# Nanobody mutations against an Acetobacter PadR family regulator

A site that mixes charged and nonpolar side chains poses a chemical problem: a binder must cover the greasy surfaces without burying a charge that has no partner. Here such a site spans helices, strands and loops of a PadR family transcriptional regulator from Acetobacter, and the binder is a nanobody. All structures and outcomes below come from computational prediction, not measurement.

Target sequence: MAEPNLVQFRKGVLELCVLALLEHADAYGYEIANRLADAIDMGEGTIYPLMRRMQKEKVVVTYLVESPSGPPRKYYRLTEEGRQNLSRQKAAWTGFTRAVNAVLDAGQDGTS

Starting nanobody: EVQLVESGGGLVQAGGSLRLSCVASGIDISDDVLAWYRQPPGNERDWVATIYGDLTYYADSVKGRFTVSRDNAKNTLYLQMNSLEPEDTATYYCWDQDSNIWGQGTLVTVSS

Co-folded model of the target and the binder:
């Protein structure tokens, strides 16, 4: 569905996006998947394996919350390691994107 | 390829029992939140039971009659259904919440 080049860019930032969402508030898996599908057009087939990996690597922890008349929901929360990882990834992303944009803009400076 | 395949459905008289199986292939479901849902004819899909580790949760309508369990060595989820009632007639689906994958369903018909 997505172009091959765009898929590669999205994969490089997907974990950062999940971490950023969870910095704001704990969230359950469906909510995370929907937000990322809306924001960066990533399919559920990519989001759920990432969430499973992040849990196994202890970047997040999970817990179940009972619903009054429905299934329990699995919520995700950043660990302290996850928060530190988020801080490092934000800094790296900011520096990286600034550098890339400077190169791209230099190529476009002489155009209309 | 990742699949969930249900089996064990059929026709049974009220008061009877059935055991449903859901075999996963292409993915290890040992650490996943797994659930059974059912869709009565002409109705919406309803939650039946959830299992996560040793924790089990049931819809009020099946509590005490149904037991969800799993066998991690066989990568299989089970639903033991006892004291079946005509209202239990539905197509039963297994769901792996962590991968957001559904089985194809198995039909259970309970006759009075």
């Amino acid at each position: 569905m997505a172009e091959p080049n765009l898929v590669q860019f999205r994969k490089g930032v997907l974990e950062l996006c999940v971490l950023a969402l969870l910095e704001h508030a704990d969230a359950y898996g469906y909510e995370i998947a929907n937000r990322l599908a809306d924001a960066i057009d990533m399919g559920e087939g990519t989001i759920y394996p990432l969430m499973r990996r992040m849990q196994k690597e202890k970047v997040v922890v999970t817990y179940l919350v009972e619903s009054p008349s429905g299934p329990p929901r699995k919520y995700y929360r950043l660990t302290e390691e996850g928060r530190q990882n988020l801080s490092r990834q934000k800094a790296a992303w900011t520096g990286f994107t600034r550098a890339v944009n400077a190169v791209l803009d230099a190529g476009q400076d002489g155009t209309s | 390829e990742v699949q969930l395949v249900e089996s064990g459905g059929g026709l049974v008289q009220a008061g009877g029992s059935l055991r449903l199986s859901c075999v996963a292939s292409g993915i290890d479901i040992s650490d996943d939140v797994l659930a059974w849902y059912r869709q009565p004819p002409g109705n919406e899909r309803d939650w039946v039971a959830t299992i996560y580790g040793d924790l089990t949760y049931y819809a009020d309508s099946v509590k005490g009659r149904f037991t969800v369990s799993r066998d991690n060595a066989k990568n299989t989820l089970y639903l033991q259904m006892n004291s079946l009632e005509p209202e239990d007639t539905a197509t039963y689906y297994c769901w792996d919440q962590d991968s957001n994958i559904w089985g194809q369903g198995t039909l259970v018909t309970v006759s009075s």

Numbering is sequential along each chain and follows no antibody scheme. Mutations are always in the binder, and each round modifies the baseline, the best design so far.

## Round 1: Y57F

Y57 in CDR2 rests against target L64, E66 and P72. With Y57F, the binder is predicted to bind more strongly, and this variant becomes the baseline. F57 keeps the same neighbours, while binder Q97 gains a hydrogen bond to the backbone of target K74. Removing the hydroxyl may spare the cost of burying a polar group.

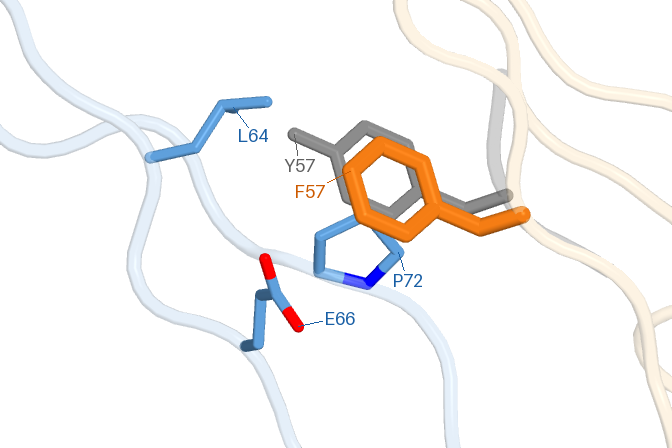
Y57F beside target L64, E66 and P72, with the old side chain gray, the new one orange and target residues blue. The close-ups each come from a single predicted structure, whose polar contacts are dashed; the text goes by what most predictions agree on, which may be fewer bonds.

## Round 2: D28W/D31Y/F57H/Q97E

D28 and D31 in CDR1 make backbone hydrogen bonds with target R52 and K74, respectively. F57 covers target L64, E66 and P72, and Q97 in CDR3 bonds to the backbone of target P72 and K74. The mutant should bind far less avidly than the baseline. No reliable pose emerges, and no single mutation can be blamed.

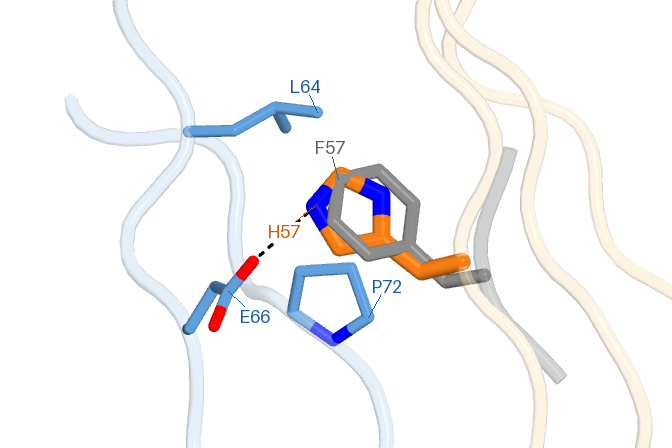
F57H with target L64, E66 and P72.

## Round 3: F57L

The F57 ring lies across target L64, E66 and P72. For this binder, F57L is expected to hinder binding. Leucine retains E66 and P72 but loses L64, suggesting that a smaller, branched side chain cannot span this patch.

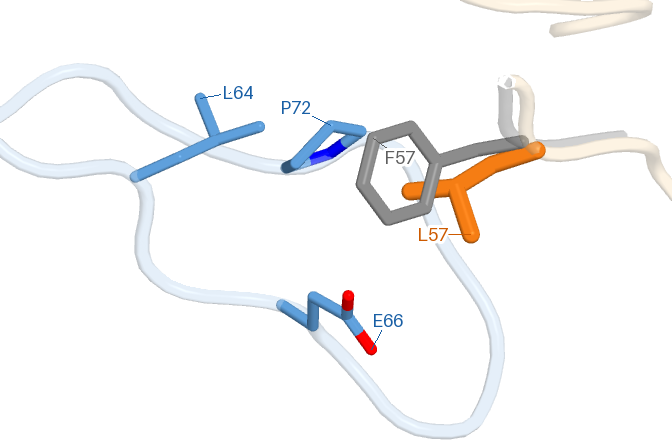
F57L with target L64, E66 and P72.

## Round 4: D31E/Y52F

D31 has a backbone hydrogen bond with target K74, and Y52 in CDR2 leans on target L64. Of the baseline and this variant, neither is clearly the better predicted binder, so the baseline stays. E31 only grazes K74, while F52 still meets L64. Neither the D31 bond nor the Y52 hydroxyl seems essential at this stage.

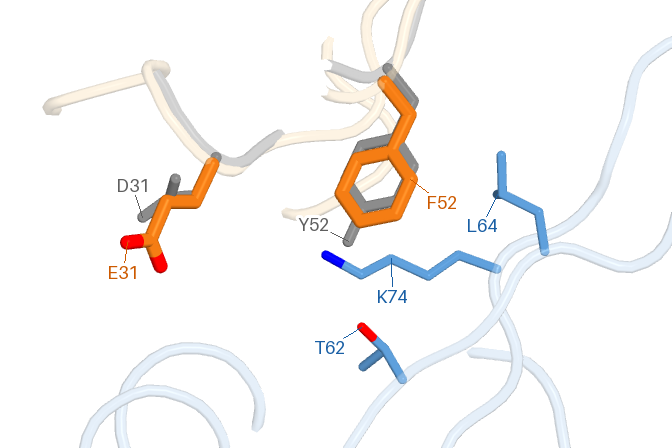
Y52F and D31E with target T62, L64 and K74.

## Round 5: T50N/D98E

T50 in CDR2 touches target P72, and D98 in CDR3 forms a salt bridge with target K74. In the mutant, predicted binding is greatly diminished, and the model cannot place the binder with confidence. The longer acid may fit poorly, or asparagine may be too polar beside the proline.

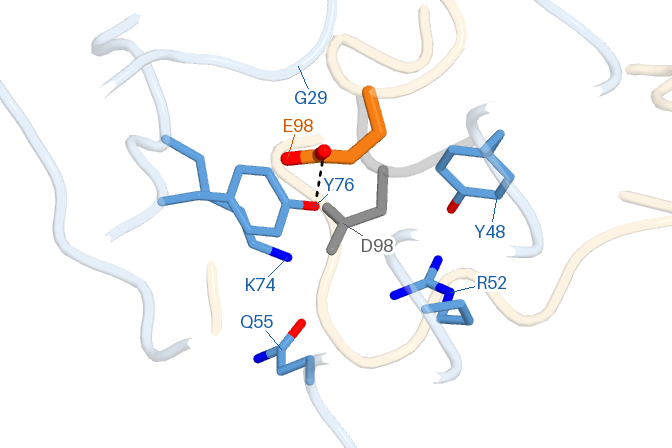
D98E with target G29, Y48, R52, Q55, K74 and Y76.

## Round 6: Y52G/F57L

Y52 and F57 both contact target L64, and F57 also reaches E66 and P72. Next to the baseline, the variant is predicted to bind worse. G52 scarcely reaches L64 and L57 loses it, leaving that hydrophobic side chain largely uncovered. F57L is already unfavorable alone, so the glycine's share is uncertain.

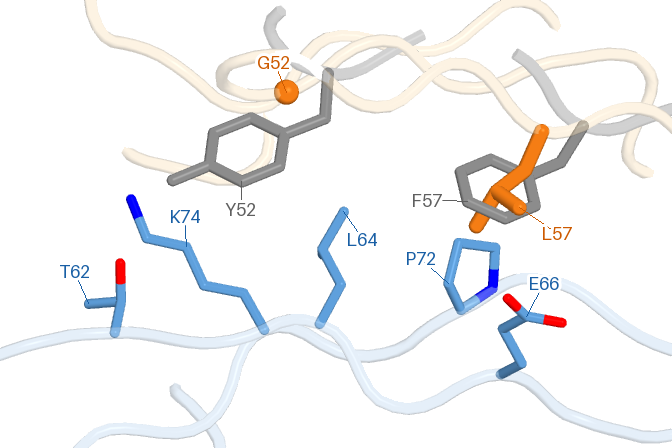
F57L and Y52G with target T62, L64, E66, P72 and K74.

## Round 7: D32F/Q97E/D98G/N100L

D32 and D98 pair with target R52 and K74, respectively. Q97 bonds to the target backbone at P72 and K74, and N100 bonds to target E44 beside Y48. With these mutations, the binder is expected to bind less strongly.

E97 takes over the K74 salt bridge, G98 makes little contact, and L100 lies against E44 and Y48. F32 touches R52 but cannot balance its charge, and binder D28 loses its bond to that arginine. Lost polar pairing plausibly contributes.

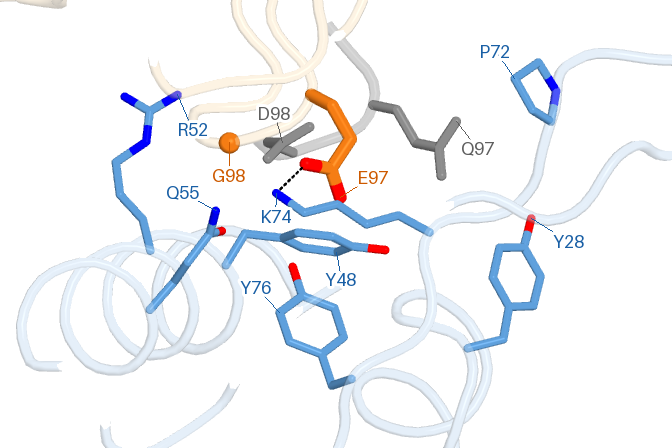
Q97E and D98G with target Y28, Y48, R52, Q55, P72, K74 and Y76.

## Round 8: V33L/F57N

V33 in CDR1 sits against target K74, and F57 against target L64, E66 and P72. The mutant should bind less avidly than the baseline. L33 contacts P72 instead, N57 only brushes P72, and binder framework residue W47 loses that proline. Replacing the ring with a small polar group probably accounts for part of the decline.

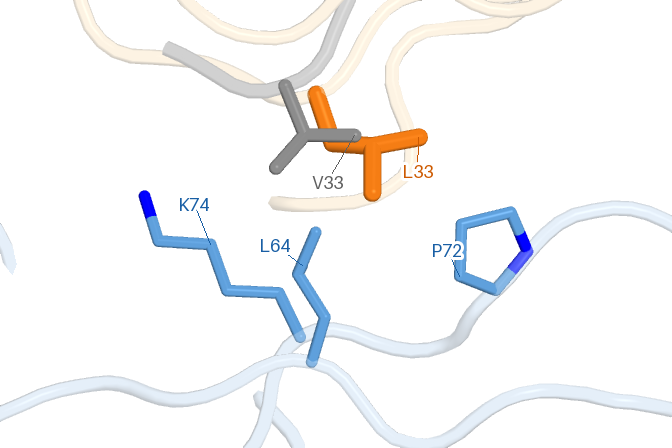
V33L with target L64, P72 and K74.

## Round 9: D28E/D98G

D28 makes a backbone hydrogen bond with target R52, and D98 pairs with target K74. Together, the mutations are predicted to hinder binding severely, and no dependable pose results. Unlike round 7, no E97 is available to replace the missing acid, which may matter, although D28E could also contribute.

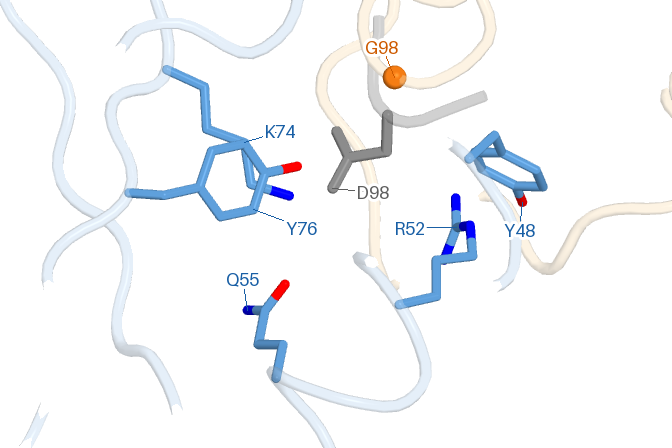
D98G with target Y48, R52, Q55, K74 and Y76.

## Round 10: D32E/L55N/F57M/D98I

D32 and D98 form salt bridges with target R52 and K74. L55 skims target L64, which F57 covers along with E66 and P72. Of the two designs, the baseline is by far the better predicted binder. The variant's placement is uncertain, so contacts cannot explain the loss.

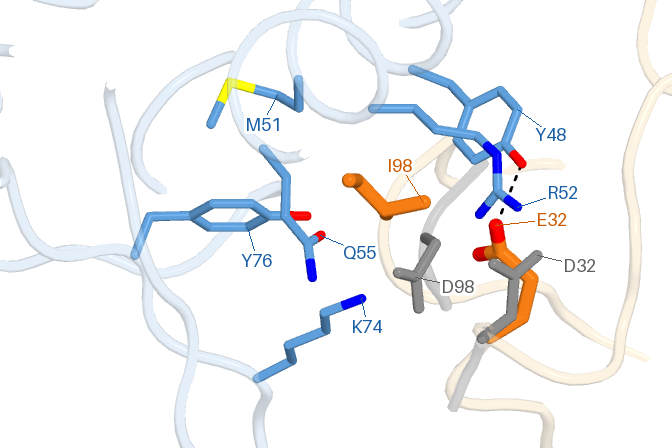
D98I and D32E with target Y48, M51, R52, Q55, K74 and Y76.

## Round 11: D98I

D98 lies against target K74 and balances its charge. With D98I alone, predicted binding is diminished. I98 meets target Y48 and M51 instead, while binder D28 and D32 lose their bonds to target R52 and binder W47 loses target P72. The salt bridge apparently helps position the whole nanobody, and the new hydrophobic contacts do not compensate.

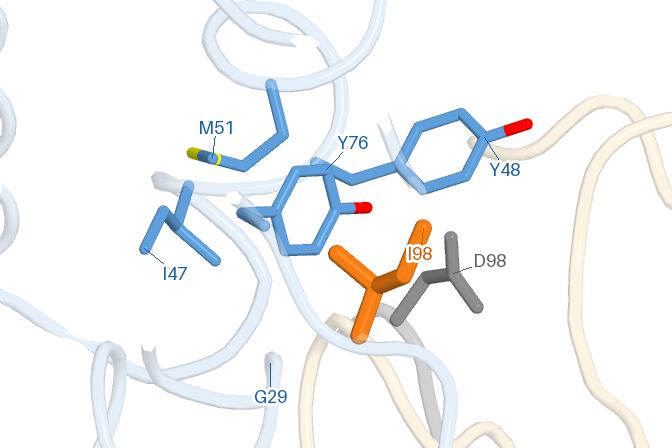
D98I with target G29, I47, Y48, M51 and Y76, the old binder laid onto the new pose.

## Round 12: D32T/F57L

D32 pairs with target R52, and F57 spans target L64, E66 and P72. Next to the baseline, the variant is expected to bind worse. T32 only grazes target K74, binder D28 takes over the R52 salt bridge, and L57 keeps only P72. F57L could explain the decline by itself.

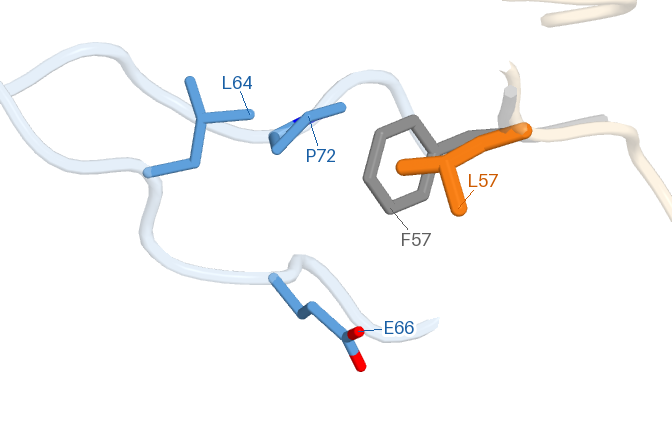
F57L with target L64, E66 and P72.

## Round 13: T56L/N100W

T56 has no persistent target contact, while N100 in CDR3 hydrogen-bonds to target E44 and touches Y48. With both mutations, the binder is predicted to bind more strongly, and the pair is carried forward. L56 makes no lasting contact either, but W100 settles against target Y28 and Y30. Aromatic packing may outweigh the lost hydrogen bond, though neither mutation is tested alone.

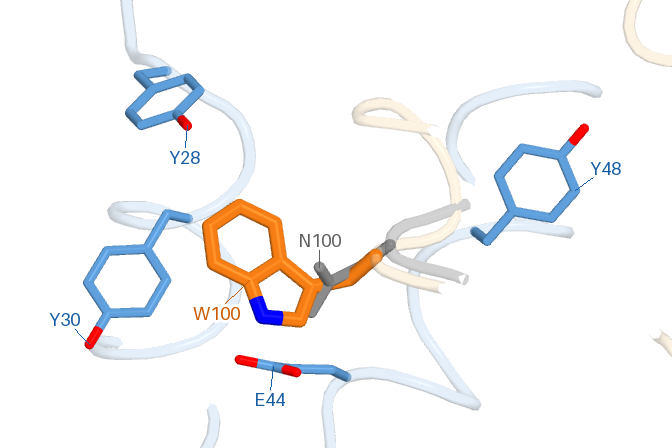
N100W with target Y28, Y30, E44 and Y48.

## Round 14: S99W

S99 in CDR3 touches target Y48. The mutant should bind about as well as the baseline, which is retained. W99 reaches target P49 and R52, and binder D98 gains a salt bridge with R52. However, binder I27, D31 and Y52 lose contacts with target Y48, K74 and T62, respectively, so gains and losses appear to cancel.

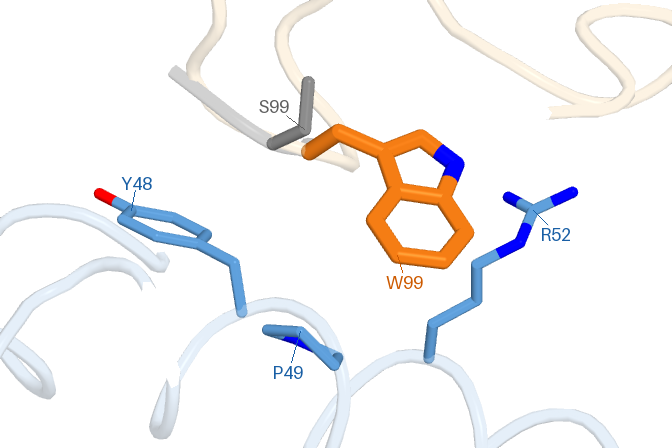
S99W with target Y48, P49 and R52.

## Round 15: V33W/G53E/L55E/S99W

V33 contacts target K74 and S99 contacts target Y48. G53 has no regular partner, and L55 skims target L64. This combination is predicted to help binding greatly and becomes the baseline.

W33 covers target P71, P72 and K74 and hydrogen-bonds to the P72 backbone. W99 again meets target P49 and R52, whereas E53 and E55 remain peripheral. Since S99W alone is about neutral, W33 is the likeliest contributor, though it is not isolated: an indole offers both a flat face for prolines and a hydrogen-bond donor.

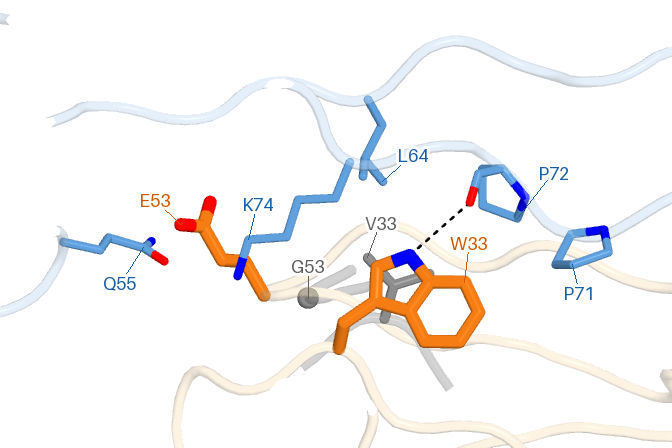
V33W and G53E with target Q55, L64, P71, P72 and K74.

## Round 16: D28I/D32N

Both aspartates engage target R52, D28 through a backbone hydrogen bond and D32 through packing and a salt bridge. Between baseline and variant, the prediction strongly favors the baseline. I28 hardly contacts R52, and N32 offers only a neutral hydrogen bond. Binder W33 also loses target P71 and its bond to P72. The arginine likely needs acidic partners here.

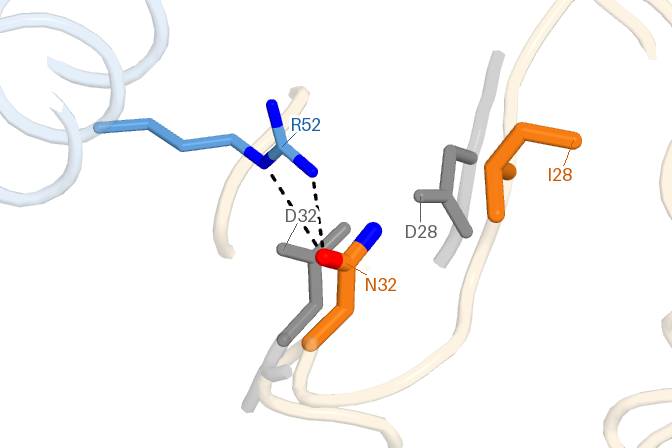
D32N and D28I with target R52.

## Round 17: Y52R

Y52 now hydrogen-bonds to target Q55 and T62 and rests on L64 and K74. In the mutant, predicted binding is sharply diminished. R52 of the binder merely grazes L64, and binder W33 again loses its bond to target P72. Glycine costs less here on an earlier baseline, so a positive charge near target K74 may add to the loss of the ring.

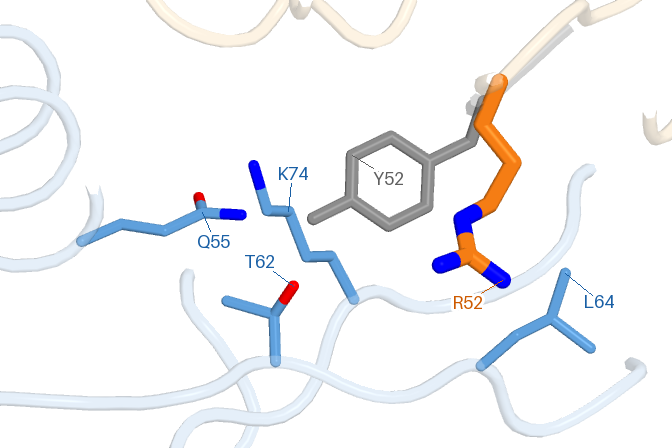
Y52R with target Q55, T62, L64 and K74.

## Round 18: Y52V/E53A/F57P/D98R

Y52 and F57 share target L64, E53 brushes target Q55, and D98 touches target R52 while pairing with K74. Next to the baseline, the variant is expected to bind far worse, and no trustworthy pose is found. Removing both rings and reversing a charge between two basic target residues could each contribute.

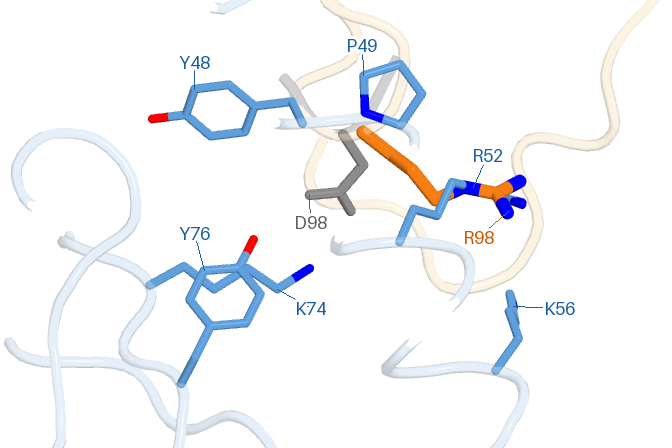
D98R with target Y48, P49, R52, K56, K74 and Y76, the variant laid onto the earlier design's pose.

## Round 19: F57D

F57 still covers target L64, E66 and P72. With F57D, the binder is predicted to bind far less strongly, and its position becomes uncertain. Aspartate presumably leaves the nonpolar surface bare while placing negative charge near target E66.

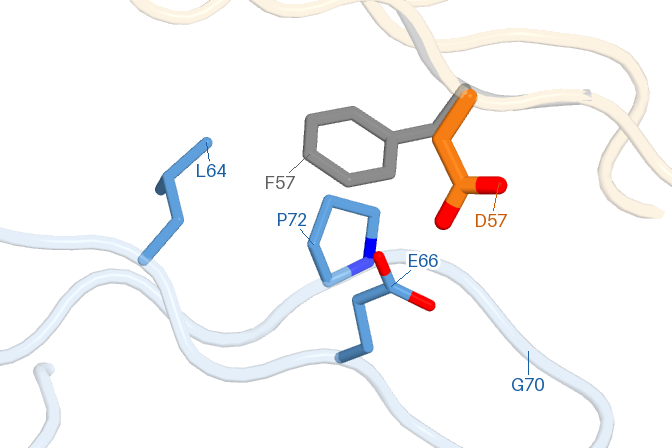
F57D with target L64, E66, G70 and P72, the variant laid onto the earlier design's pose.

## The final design

The best design is that of round 15, carrying V33W/G53E/L55E/T56L/Y57F/S99W/N100W. It is predicted to bind far better than the starting nanobody, with a confidently modelled interface.

Final sequence: EVQLVESGGGLVQAGGSLRLSCVASGIDISDDWLAWYRQPPGNERDWVATIYEDELFYADSVKGRFTVSRDNAKNTLYLQMNSLEPEDTATYYCWDQDWWIWGQGTLVTVSS

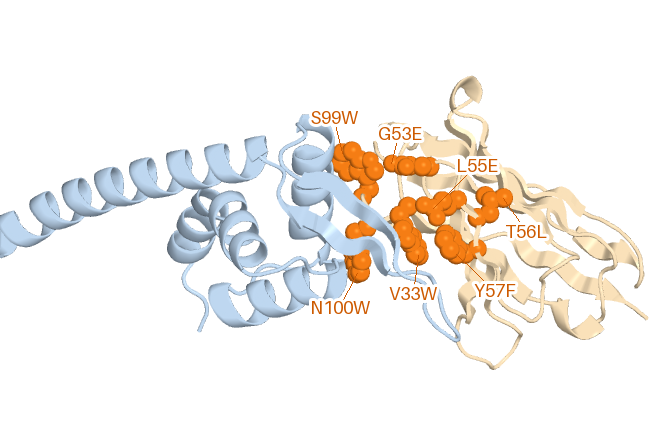
The whole final complex, with the target pale blue, the binder pale orange and side chains that differ from the start as orange spheres.

## What this target wants

The predictions favor aromatic cover for target L64 and the G70–P72 loop, supplied by binder W33, W47, Y52 and F57, with T50 alongside. Phenylalanine is the best residue tried at binder position 57. On the helical part of the site, binder W99 covers target P49 and R52, and binder W100 ends up against target E44, G45 and Y48, although neither shows a benefit on its own.

The predictions also favor keeping binder D28 and D32 at target R52, and binder D98 at target K74. They disfavor stripping these acids, putting arginine at binder position 52, and replacing F57 with a smaller or charged side chain.